A designed antibody Fv against a YcfA family protein from Halobacteria

The target is a YcfA family protein from Halobacteria, and the sequence shown may be only one domain of it.

Target sequence: MAKGTFSGKEIVKVMVNSGIYEWDRTNGDHAILRWEPPADHDSDARTVPVPLHDEVNMGTLRSIAEQAGAKDFDEFCAWIKRNR

The site combines a helix, where K9, V12, K13, V16 and N17 lie, with a neighbouring strand that carries E22, W23, D24 and T26. Loop residues, among them G19, E36 and L52, border it. The surface is thus mixed: lysines on the helix, acidic residues on and near the strand, and a large aromatic ring, W23, between them.

The binder is an antibody Fv with a heavy chain (HC) and a light chain (LC), each numbered sequentially from its first residue.

Starting binder: VH: QVQLVQSGAEVKKPGSSVKVSCKASGGTFSRSYVSWVRQAPGQGLEWMGRINFYTGRTNYAQKFQGRVTITADESTSTAYMELSSLRSEDTAVYYCASNEQDEDLFPGTLSIWGQGTMVTVSS VL: DIQMTQSPSSLSASVGDRVTITCRASQGILFLLAWYQQKPGKAPKLLIYDASSLYTGVPSRFSGSGSGTDFTFTISSLQPEDIATYYCQQGSGRRYTFGGGTKVEIK

Predicted starting complex, target first:
Amino acid sequence: MAKGTFSGKEIVKVMVNSGIYEWDRTNGDHAILRWEPPADHDSDARTVPVPLHDEVNMGTLRSIAEQAGAKDFDEFCAWIKRNR
Amino acid sequence: QVQLVQSGAEVKKPGSSVKVSCKASGGTFSRSYVSWVRQAPGQGLEWMGRINFYTGRTNYAQKFQGRVTITADESTSTAYMELSSLRSEDTAVYYCASNEQDEDLFPGTLSIWGQGTMVTVSS
Amino acid sequence: DIQMTQSPSSLSASVGDRVTITCRASQGILFLLAWYQQKPGKAPKLLIYDASSLYTGVPSRFSGSGSGTDFTFTISSLQPEDIATYYCQQGSGRRYTFGGGTKVEIK
Repeated sequence: MAKGTFSGKEIVKVMVNSGIYEWDRTNGDHAILRWEPPADHDSDARTVPVPLHDEVNMGTLRSIAEQAGAKDFDEFCAWIKRNR
Repeated sequence: QVQLVQSGAEVKKPGSSVKVSCKASGGTFSRSYVSWVRQAPGQGLEWMGRINFYTGRTNYAQKFQGRVTITADESTSTAYMELSSLRSEDTAVYYCASNEQDEDLFPGTLSIWGQGTMVTVSS
Repeated sequence: DIQMTQSPSSLSASVGDRVTITCRASQGILFLLAWYQQKPGKAPKLLIYDASSLYTGVPSRFSGSGSGTDFTFTISSLQPEDIATYYCQQGSGRRYTFGGGTKVEIK
């Protein structure tokens, strides 16, 4: 069953309401989310395109988690599920 | 339910600055965005800028870039808007606006508004 | 900054009339569009969010539609208490924008 699937709207909402990612701009049917590292941090900024489909397939969800810098895909999904 | 309570009306001279406060009570301001919106008499609403309480980052409308400074004090759940180099055209009601974390709204949706602060700029 | 063009700037209608207000964004904003009601001397009140979702406690005669750049707000049957100015507002990205407003009056 697809009980672990998420809509793009849910993913974007959790990420932006965390305060960590910001909605930078809109590109077509995608929200372009951005994380800016602290000024004294040596990490690169992250840009995470999220399609606003009613159901985001598993491959796309893994790509979103990877671009968001998640080290554990299952933890990323749990985080979305917990906060949706 | 969260209420936004703003500081009182101010009368200012041209060239001076004004700093308006907006305090959240009955809930949390942390991890929320706060926007400032003004309205001159008989005119429409103008969005001025916002602050991300979590990061402290701000974004300003191009019109106000360089004159507006928005800050936040998480410990008191209070946001501030300072507008410098005041002109008579800055006479307006200034609102703070936000939403609650548990309303599950995107940050740009302003469900909760302060009562407004009248700022009058006259010589 | 994204410009929001709202029309008409004012209108007069009779009680019971269907009222339609439009907003056009200068670039795509998806569904991140809200509608507010403001009565004189009062702060604005949220009516519609995400283009078409009715905010809690708002009467069902209010509705919204559209996506992308073209949005419509409708009052299905105008009531005396609906005399107000209505604003659209885009909330996409990092900077928001209000439309110019529509003053609604009763004939």

In the starting model, HC R50 forms a salt bridge with target E22, and HC N52 hydrogen-bonds to the same residue. HC D104 pairs with target K13, while HC F106 packs across K9, V12, K13, V16 and W23. On the light chain, L30, F31 and L32 cover W23 and its surroundings, D50 pairs with K9, and R94 pairs with E22 and D24. Structures and outcomes alike are computed, not measured: each verdict on binding is a model's own estimate of the interface. The starting binder is the first baseline, and each mutant below is compared with the best design so far.

The first mutant carries two changes, HC D104→E and LC F31→Q. Its predicted affinity is far lower, and the baseline stands. D104 pairs with target K13, and F31 packs on K9 and L52. The mutant has no reliably modelled pose, so its new contacts cannot be read. D104→E keeps the negative charge, whereas F31→Q swaps an aromatic ring for a polar chain, but the pair cannot be separated.

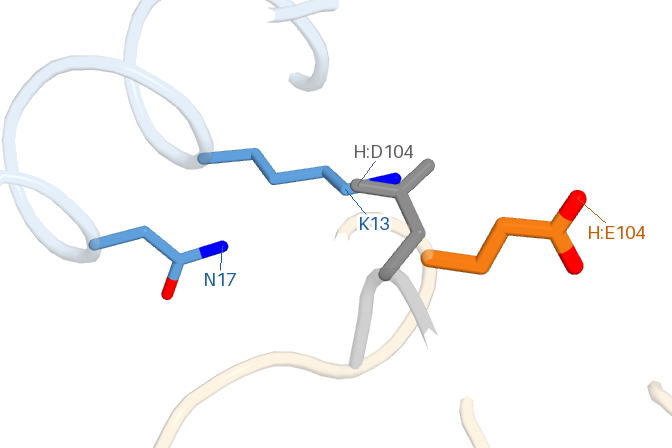
HC D104→E, with the old side chain in gray, the new one in orange and target residues K13 and N17 in blue. The close-ups each come from a single predicted structure, whose polar contacts are dashed; the discussion ignores those that don't recur across predictions.

The next mutant has LC L30→Q. Predicted affinity is higher, and this mutant becomes the baseline. L30 packs on target W23, T26, D29 and L52; Q30 keeps T26 and L52 and adds a hydrogen bond to the backbone of G28. Elsewhere, HC Y33 gains a hydrogen bond to E22. A bulky nonpolar side chain is perhaps not needed at this partly polar edge.

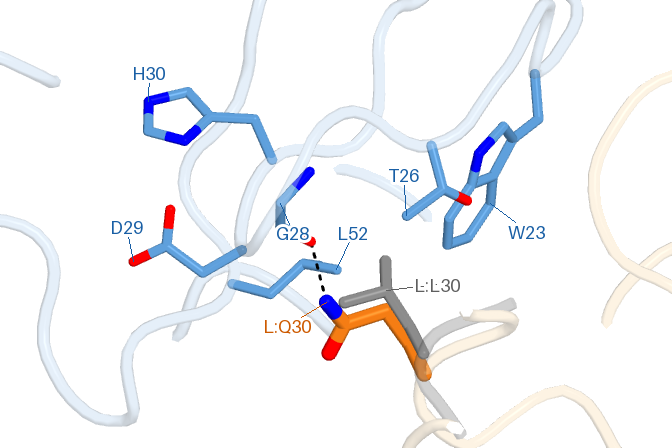
LC L30→Q beside target residues W23, T26, G28, D29, H30 and L52.

LC L32→P and LC G93→I are then made together. The modelled interaction gets weaker, so neither change is kept. P32 still packs on target W23, as L32 does, and I93 packs on R25, where G93 makes only slight contact. Three polar contacts disappear: HC Y33 with E22, LC Q30 with the G28 backbone, and the LC R94 salt bridge with E22. Their loss may outweigh the added packing, though the model does not show which change is responsible.

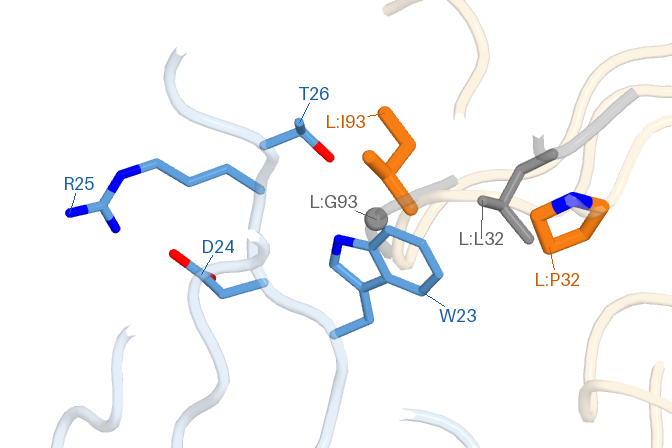
LC L32→P and LC G93→I, with target residues W23, D24, R25 and T26.

In the following mutant, HC R31→L is the only change. Its predicted effect is negative, and R31 stays in the baseline. R31 lies at the margin, only just reaching target N17 and S18, and L31 has no lasting contact with the target. The HC Y33 hydrogen bond to E22 is also lost. Leucine lacks arginine's charge and hydrogen-bonding ability, which probably matters beside these polar residues.

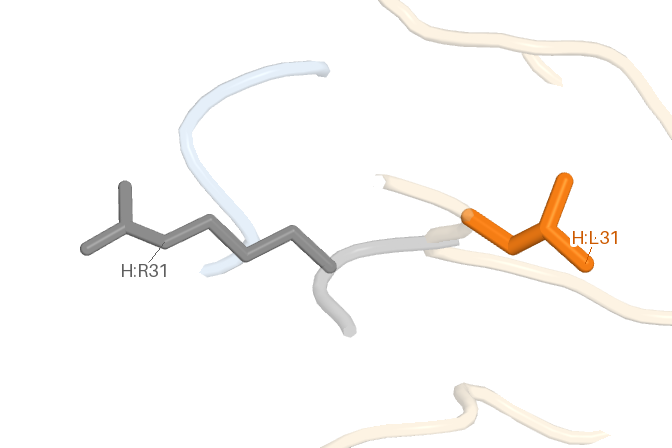
HC R31→L, with the old binder laid onto the new pose and no target residue close enough to be drawn.

LC F31→Y and LC G93→R make up the next mutant. It is expected to be a much weaker binder, and the baseline is unchanged. F31 packs on target K9, and G93 sits lightly near W23, D24 and R25. The model settles on no dependable pose, so the replacement contacts are unknown. Tyrosine keeps the aromatic ring while arginine adds bulk and charge at 93, but the result belongs to the pair.

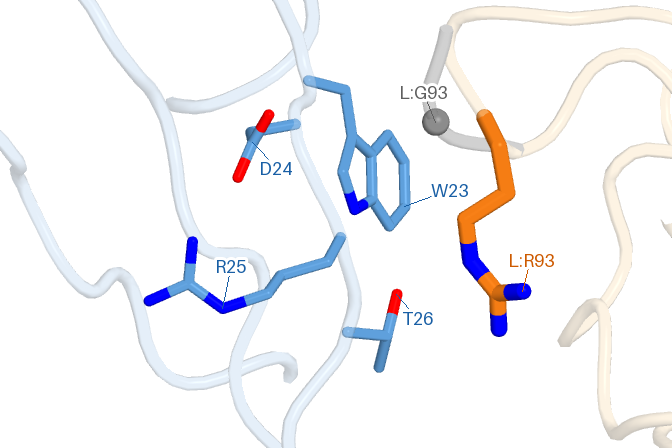
LC G93→R near target residues W23, D24, R25 and T26.

LC F31→I tests position 31 by itself. Predicted affinity drops sharply, and F31 remains. The phenylalanine packs on target K9, whereas I31 keeps no stable contact. HC Y33 also loses its contacts with E22, and HC N52 its hydrogen bond to the G19 backbone. Isoleucine is nonpolar too but has no aromatic ring, so the ring itself may be what suits the lysine.

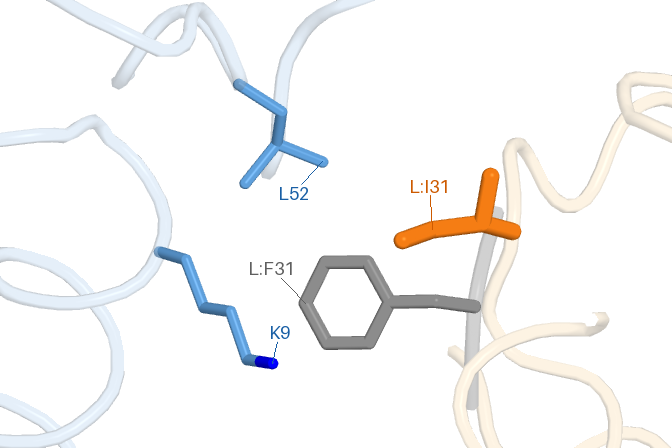
LC F31→I, with target residues K9 and L52.

The next mutant carries LC L32→M. The modelled interaction gets stronger, and M32 enters the baseline. Both side chains pack on target W23. LC R94 gains a backbone-to-backbone hydrogen bond with W23, while HC D104 loses its packing on K13. Methionine is nonpolar like leucine but unbranched, which may help it fit against the tryptophan; the contacts alone explain little of the gain.

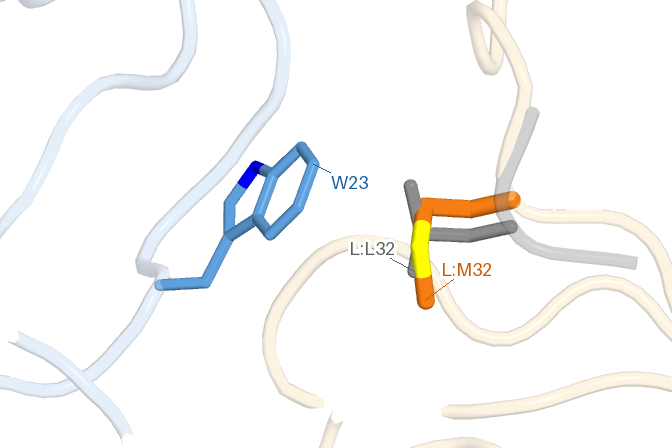
LC L32→M, with target residue W23.

LC G93→V follows as a lone change. Predicted affinity decreases greatly, so G93 is retained. The glycine lies close to target W23, D24 and R25 without substantial contact, and with valine no trustworthy pose emerges. A likely reason is size: there may be little room here for any side chain.

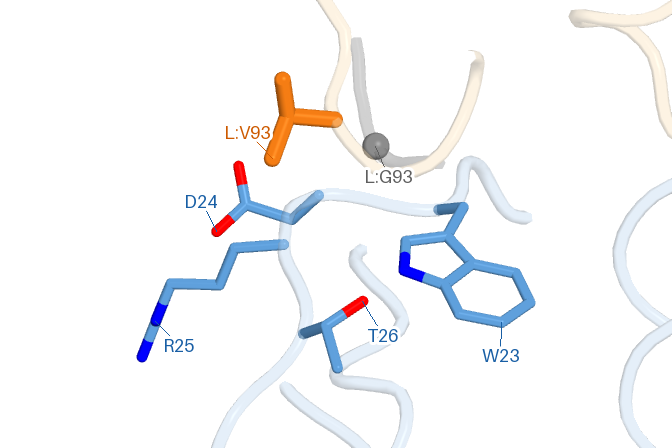
LC G93→V beside target residues W23, D24, R25 and T26.

LC R94→G removes a whole side chain. The result is a lower predicted affinity, and the baseline keeps R94. R94 forms salt bridges with target E22 and D24 and packs on D24. G94 retains only the backbone-to-backbone hydrogen bond with W23, although HC D104 regains packing on K13. The loss of a positive charge facing two acidic residues is the probable cause.

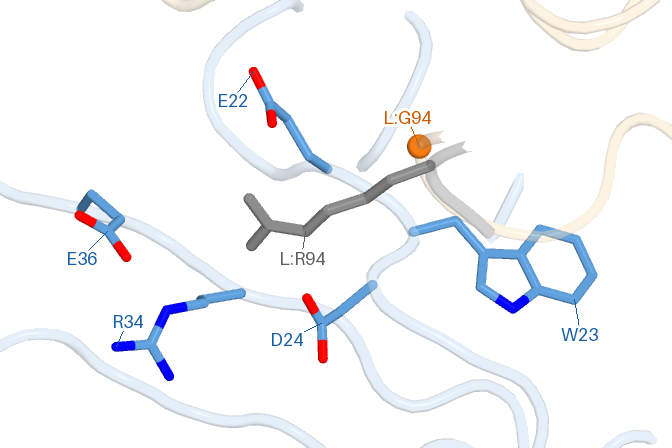
LC R94→G among target residues E22, W23, D24, R34 and E36.

HC T55→K comes next. Predicted affinity is essentially unchanged, and the change is not carried forward. T55 only grazes target G19 and E22, whereas K55 hydrogen-bonds to the backbone of I20. HC R57 gains salt bridges with E22 and E36 but gives up hydrogen bonds to the backbones of E36 and P37, and HC Y54 no longer packs on G19. These gains and losses may simply cancel.

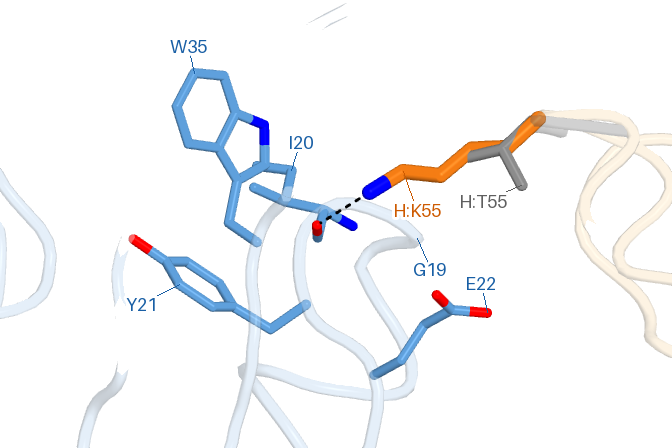
HC T55→K, with target residues G19, I20, Y21, E22 and W35.

HC R31→G returns to position 31. This mutant is expected to be a far weaker binder, and R31 stays. In the current baseline, R31 hydrogen-bonds to the backbone of target N17; G31 scarcely reaches that residue. Glycine, like leucine before it, offers neither charge nor a polar side chain, which plausibly accounts for the loss.

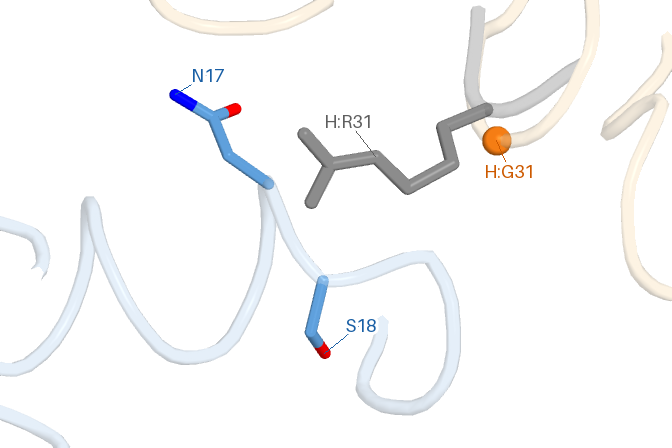
HC R31→G, with target residues N17 and S18.

The next mutant has HC L105→R. Its predicted effect is strongly negative, and L105 is kept. The backbone hydrogen bond from position 105 to target N17 survives, but the one from HC D104 to K13 is lost. Since the position's own contact is intact, the contacts explain only part of the result; a large charged side chain may be poorly accommodated here.

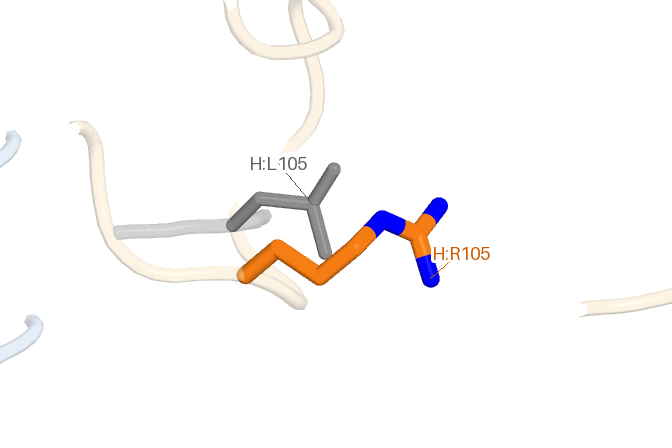
HC L105→R, with no target residue close enough to be drawn.

HC Y33→R and LC Q30→A are combined in the following mutant. Predicted affinity increases, and both changes join the baseline. Y33 has one hydrogen bond to target E22; R33 forms a salt bridge with E22 and hydrogen bonds to the backbones of V16 and Y21. A30 gives up the G28 hydrogen bond and touches T26 and L52 only lightly. HC R31 gains a hydrogen bond to the S18 backbone, and LC R94 a salt bridge with E36. Arginine's positive charge suits E22, but neither change is isolated.

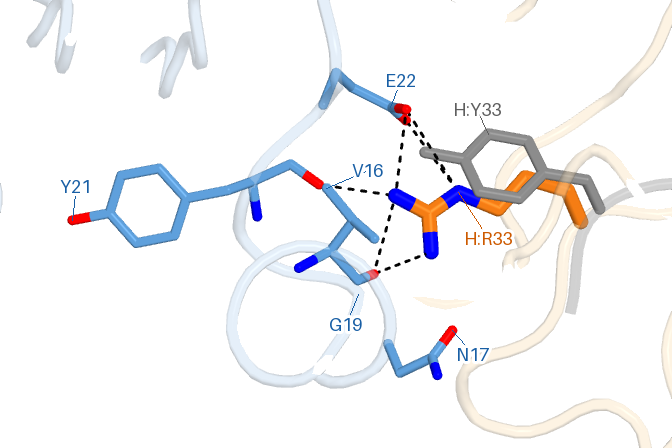
HC Y33→R, with target residues V16, N17, G19, Y21 and E22.

LC S92→Y is tried against this new baseline. The modelled interaction becomes much weaker, and S92 remains. Serine makes slight contact with target W23 and T26, and the tyrosine mutant has no pose that can be relied on. Tyrosine is far larger, so crowding is a reasonable inference.

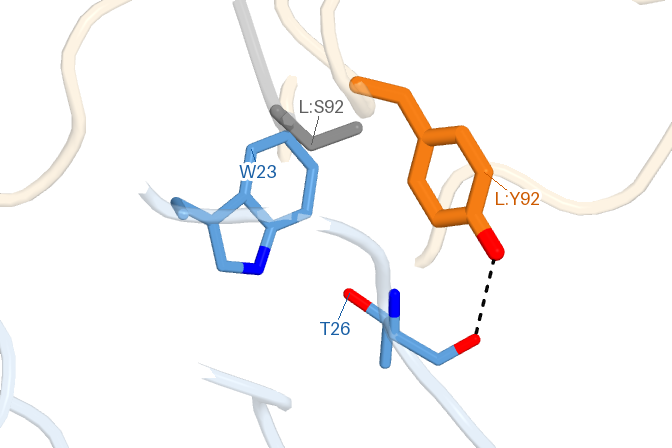
LC S92→Y beside target residues W23 and T26.

HC R33→D reverses the charge at position 33. Predicted affinity is lower, and R33 stays. D33 holds no steady contact, losing the salt bridge with target E22 and the hydrogen bonds to the V16 and Y21 backbones. HC R57 and LC R94 each gain a salt bridge with E22, which evidently does not compensate in the model. An acidic side chain is probably unsuited to a place near E22, where like charges would repel.

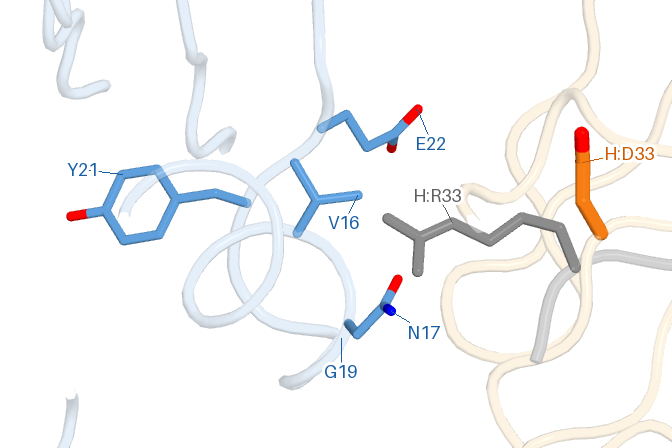
HC R33→D, with target residues V16, N17, G19, Y21 and E22.

The next mutant pairs HC R31→L with HC L105→E. It is predicted to bind far less strongly, and the baseline holds. L31 loses the hydrogen bond to the target S18 backbone and the packing on S18, while E105 loses the backbone hydrogen bond to N17. HC F106 also stops packing on V16, and LC F31 on W23. New backbone hydrogen bonds from LC S92 to W23 and T26 do not offset this. E105, like R105, puts a charge in place of a nonpolar side chain, but the damage cannot be divided between the two changes.

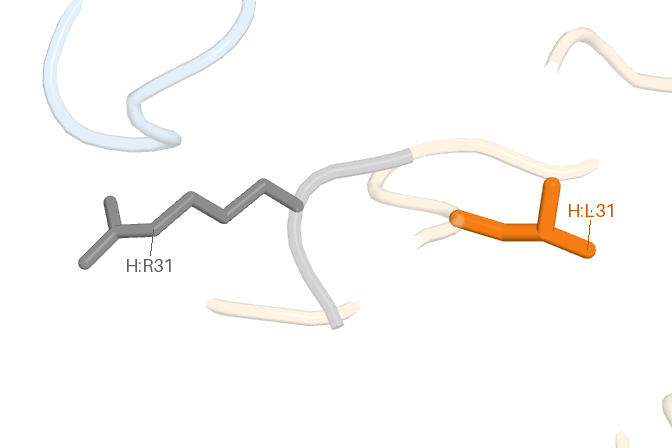
HC R31→L, with the old binder laid onto the new pose and no target residue close enough to be drawn.

HC R33→Y and LC A30→G are made together. Predicted affinity falls steeply, and neither is adopted. Y33 barely meets target E22, in place of arginine's salt bridge and two backbone hydrogen bonds. G30 stays near T26 and L52, much as A30 does. HC R31 loses its contacts with S18, and HC N52 its hydrogen bond to the G19 backbone. Uncharged tyrosine cannot replace the salt bridge, which may contribute, but the effect is shared.

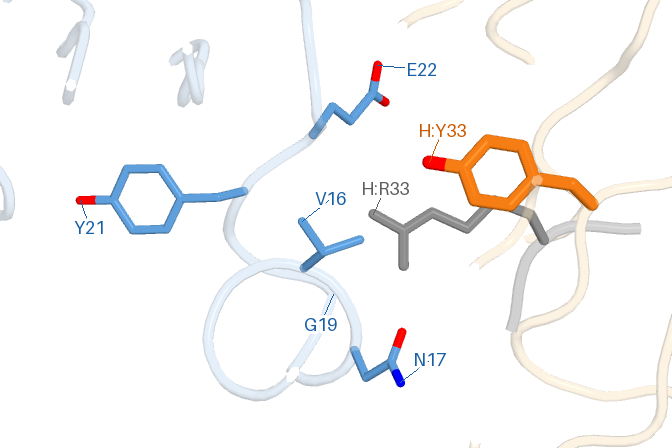
HC R33→Y, with target residues V16, N17, G19, Y21 and E22.

HC R57→N is a single change. Predicted affinity is about level with the baseline, which is left as it is. R57 has a salt bridge with target E36, packs on it, and hydrogen-bonds to the backbones of E36 and P37; N57 has no lasting contact, and LC D50 stops packing on K9. The contacts would suggest a loss, and they do not explain why none is predicted.

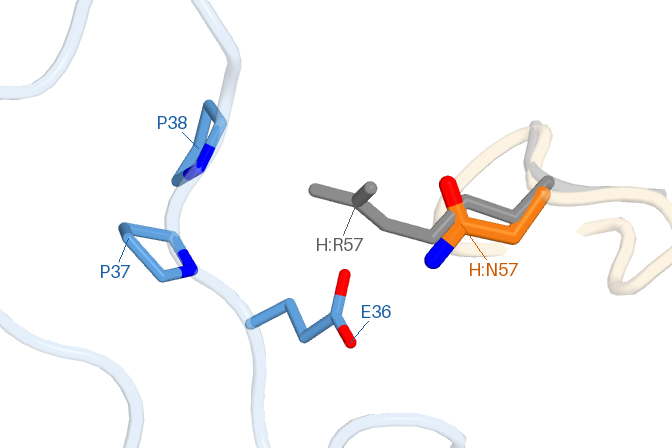
HC R57→N, with target residues E36, P37 and P38.

The best design is therefore the baseline that carries HC Y33→R, LC L30→A and LC L32→M relative to the starting binder. It is predicted to be a far stronger binder than the start.

Best binder: VH: QVQLVQSGAEVKKPGSSVKVSCKASGGTFSRSRVSWVRQAPGQGLEWMGRINFYTGRTNYAQKFQGRVTITADESTSTAYMELSSLRSEDTAVYYCASNEQDEDLFPGTLSIWGQGTMVTVSS VL: DIQMTQSPSSLSASVGDRVTITCRASQGIAFMLAWYQQKPGKAPKLLIYDASSLYTGVPSRFSGSGSGTDFTFTISSLQPEDIATYYCQQGSGRRYTFGGGTKVEIK

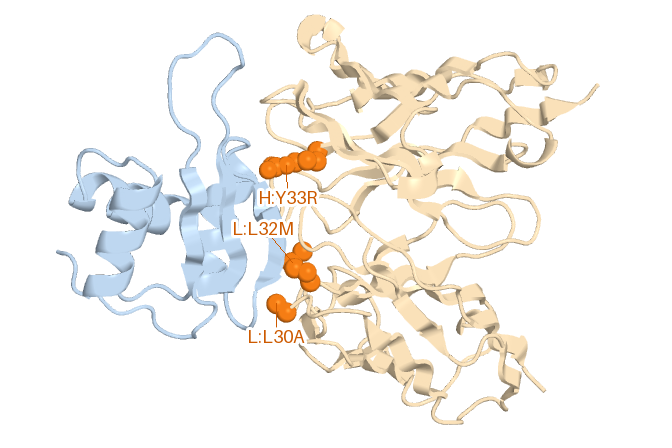
The whole complex, with the target in pale blue, the binder in pale orange and the side chains that differ from the start as orange spheres.

The predictions favor a binder that matches the target's charges and keeps an aromatic and nonpolar core. Positive side chains suit the acidic side: LC R94 near E22, D24 and E36, and HC R33 at E22, though the gain on introducing R33 came together with a change at LC 30. HC R31 is also worth keeping beside N17 and S18, since both leucine and glycine weaken the modelled interaction. HC R50 and N52 at E22, HC D104 at K13 and LC D50 at K9 look well matched, but no change tests them alone. LC F31 should stay aromatic, and phenylalanine is the only residue supported there. HC F106 spans the helix and W23 but is untested. LC M32 is favored against W23, and LC 30 does not need a bulky nonpolar side chain. What to avoid is an acidic residue at HC 33, a charged one at HC 105, and added bulk at LC 92 or 93. HC 55 and 57 appear tolerant, so contacts there seem to matter less than they look.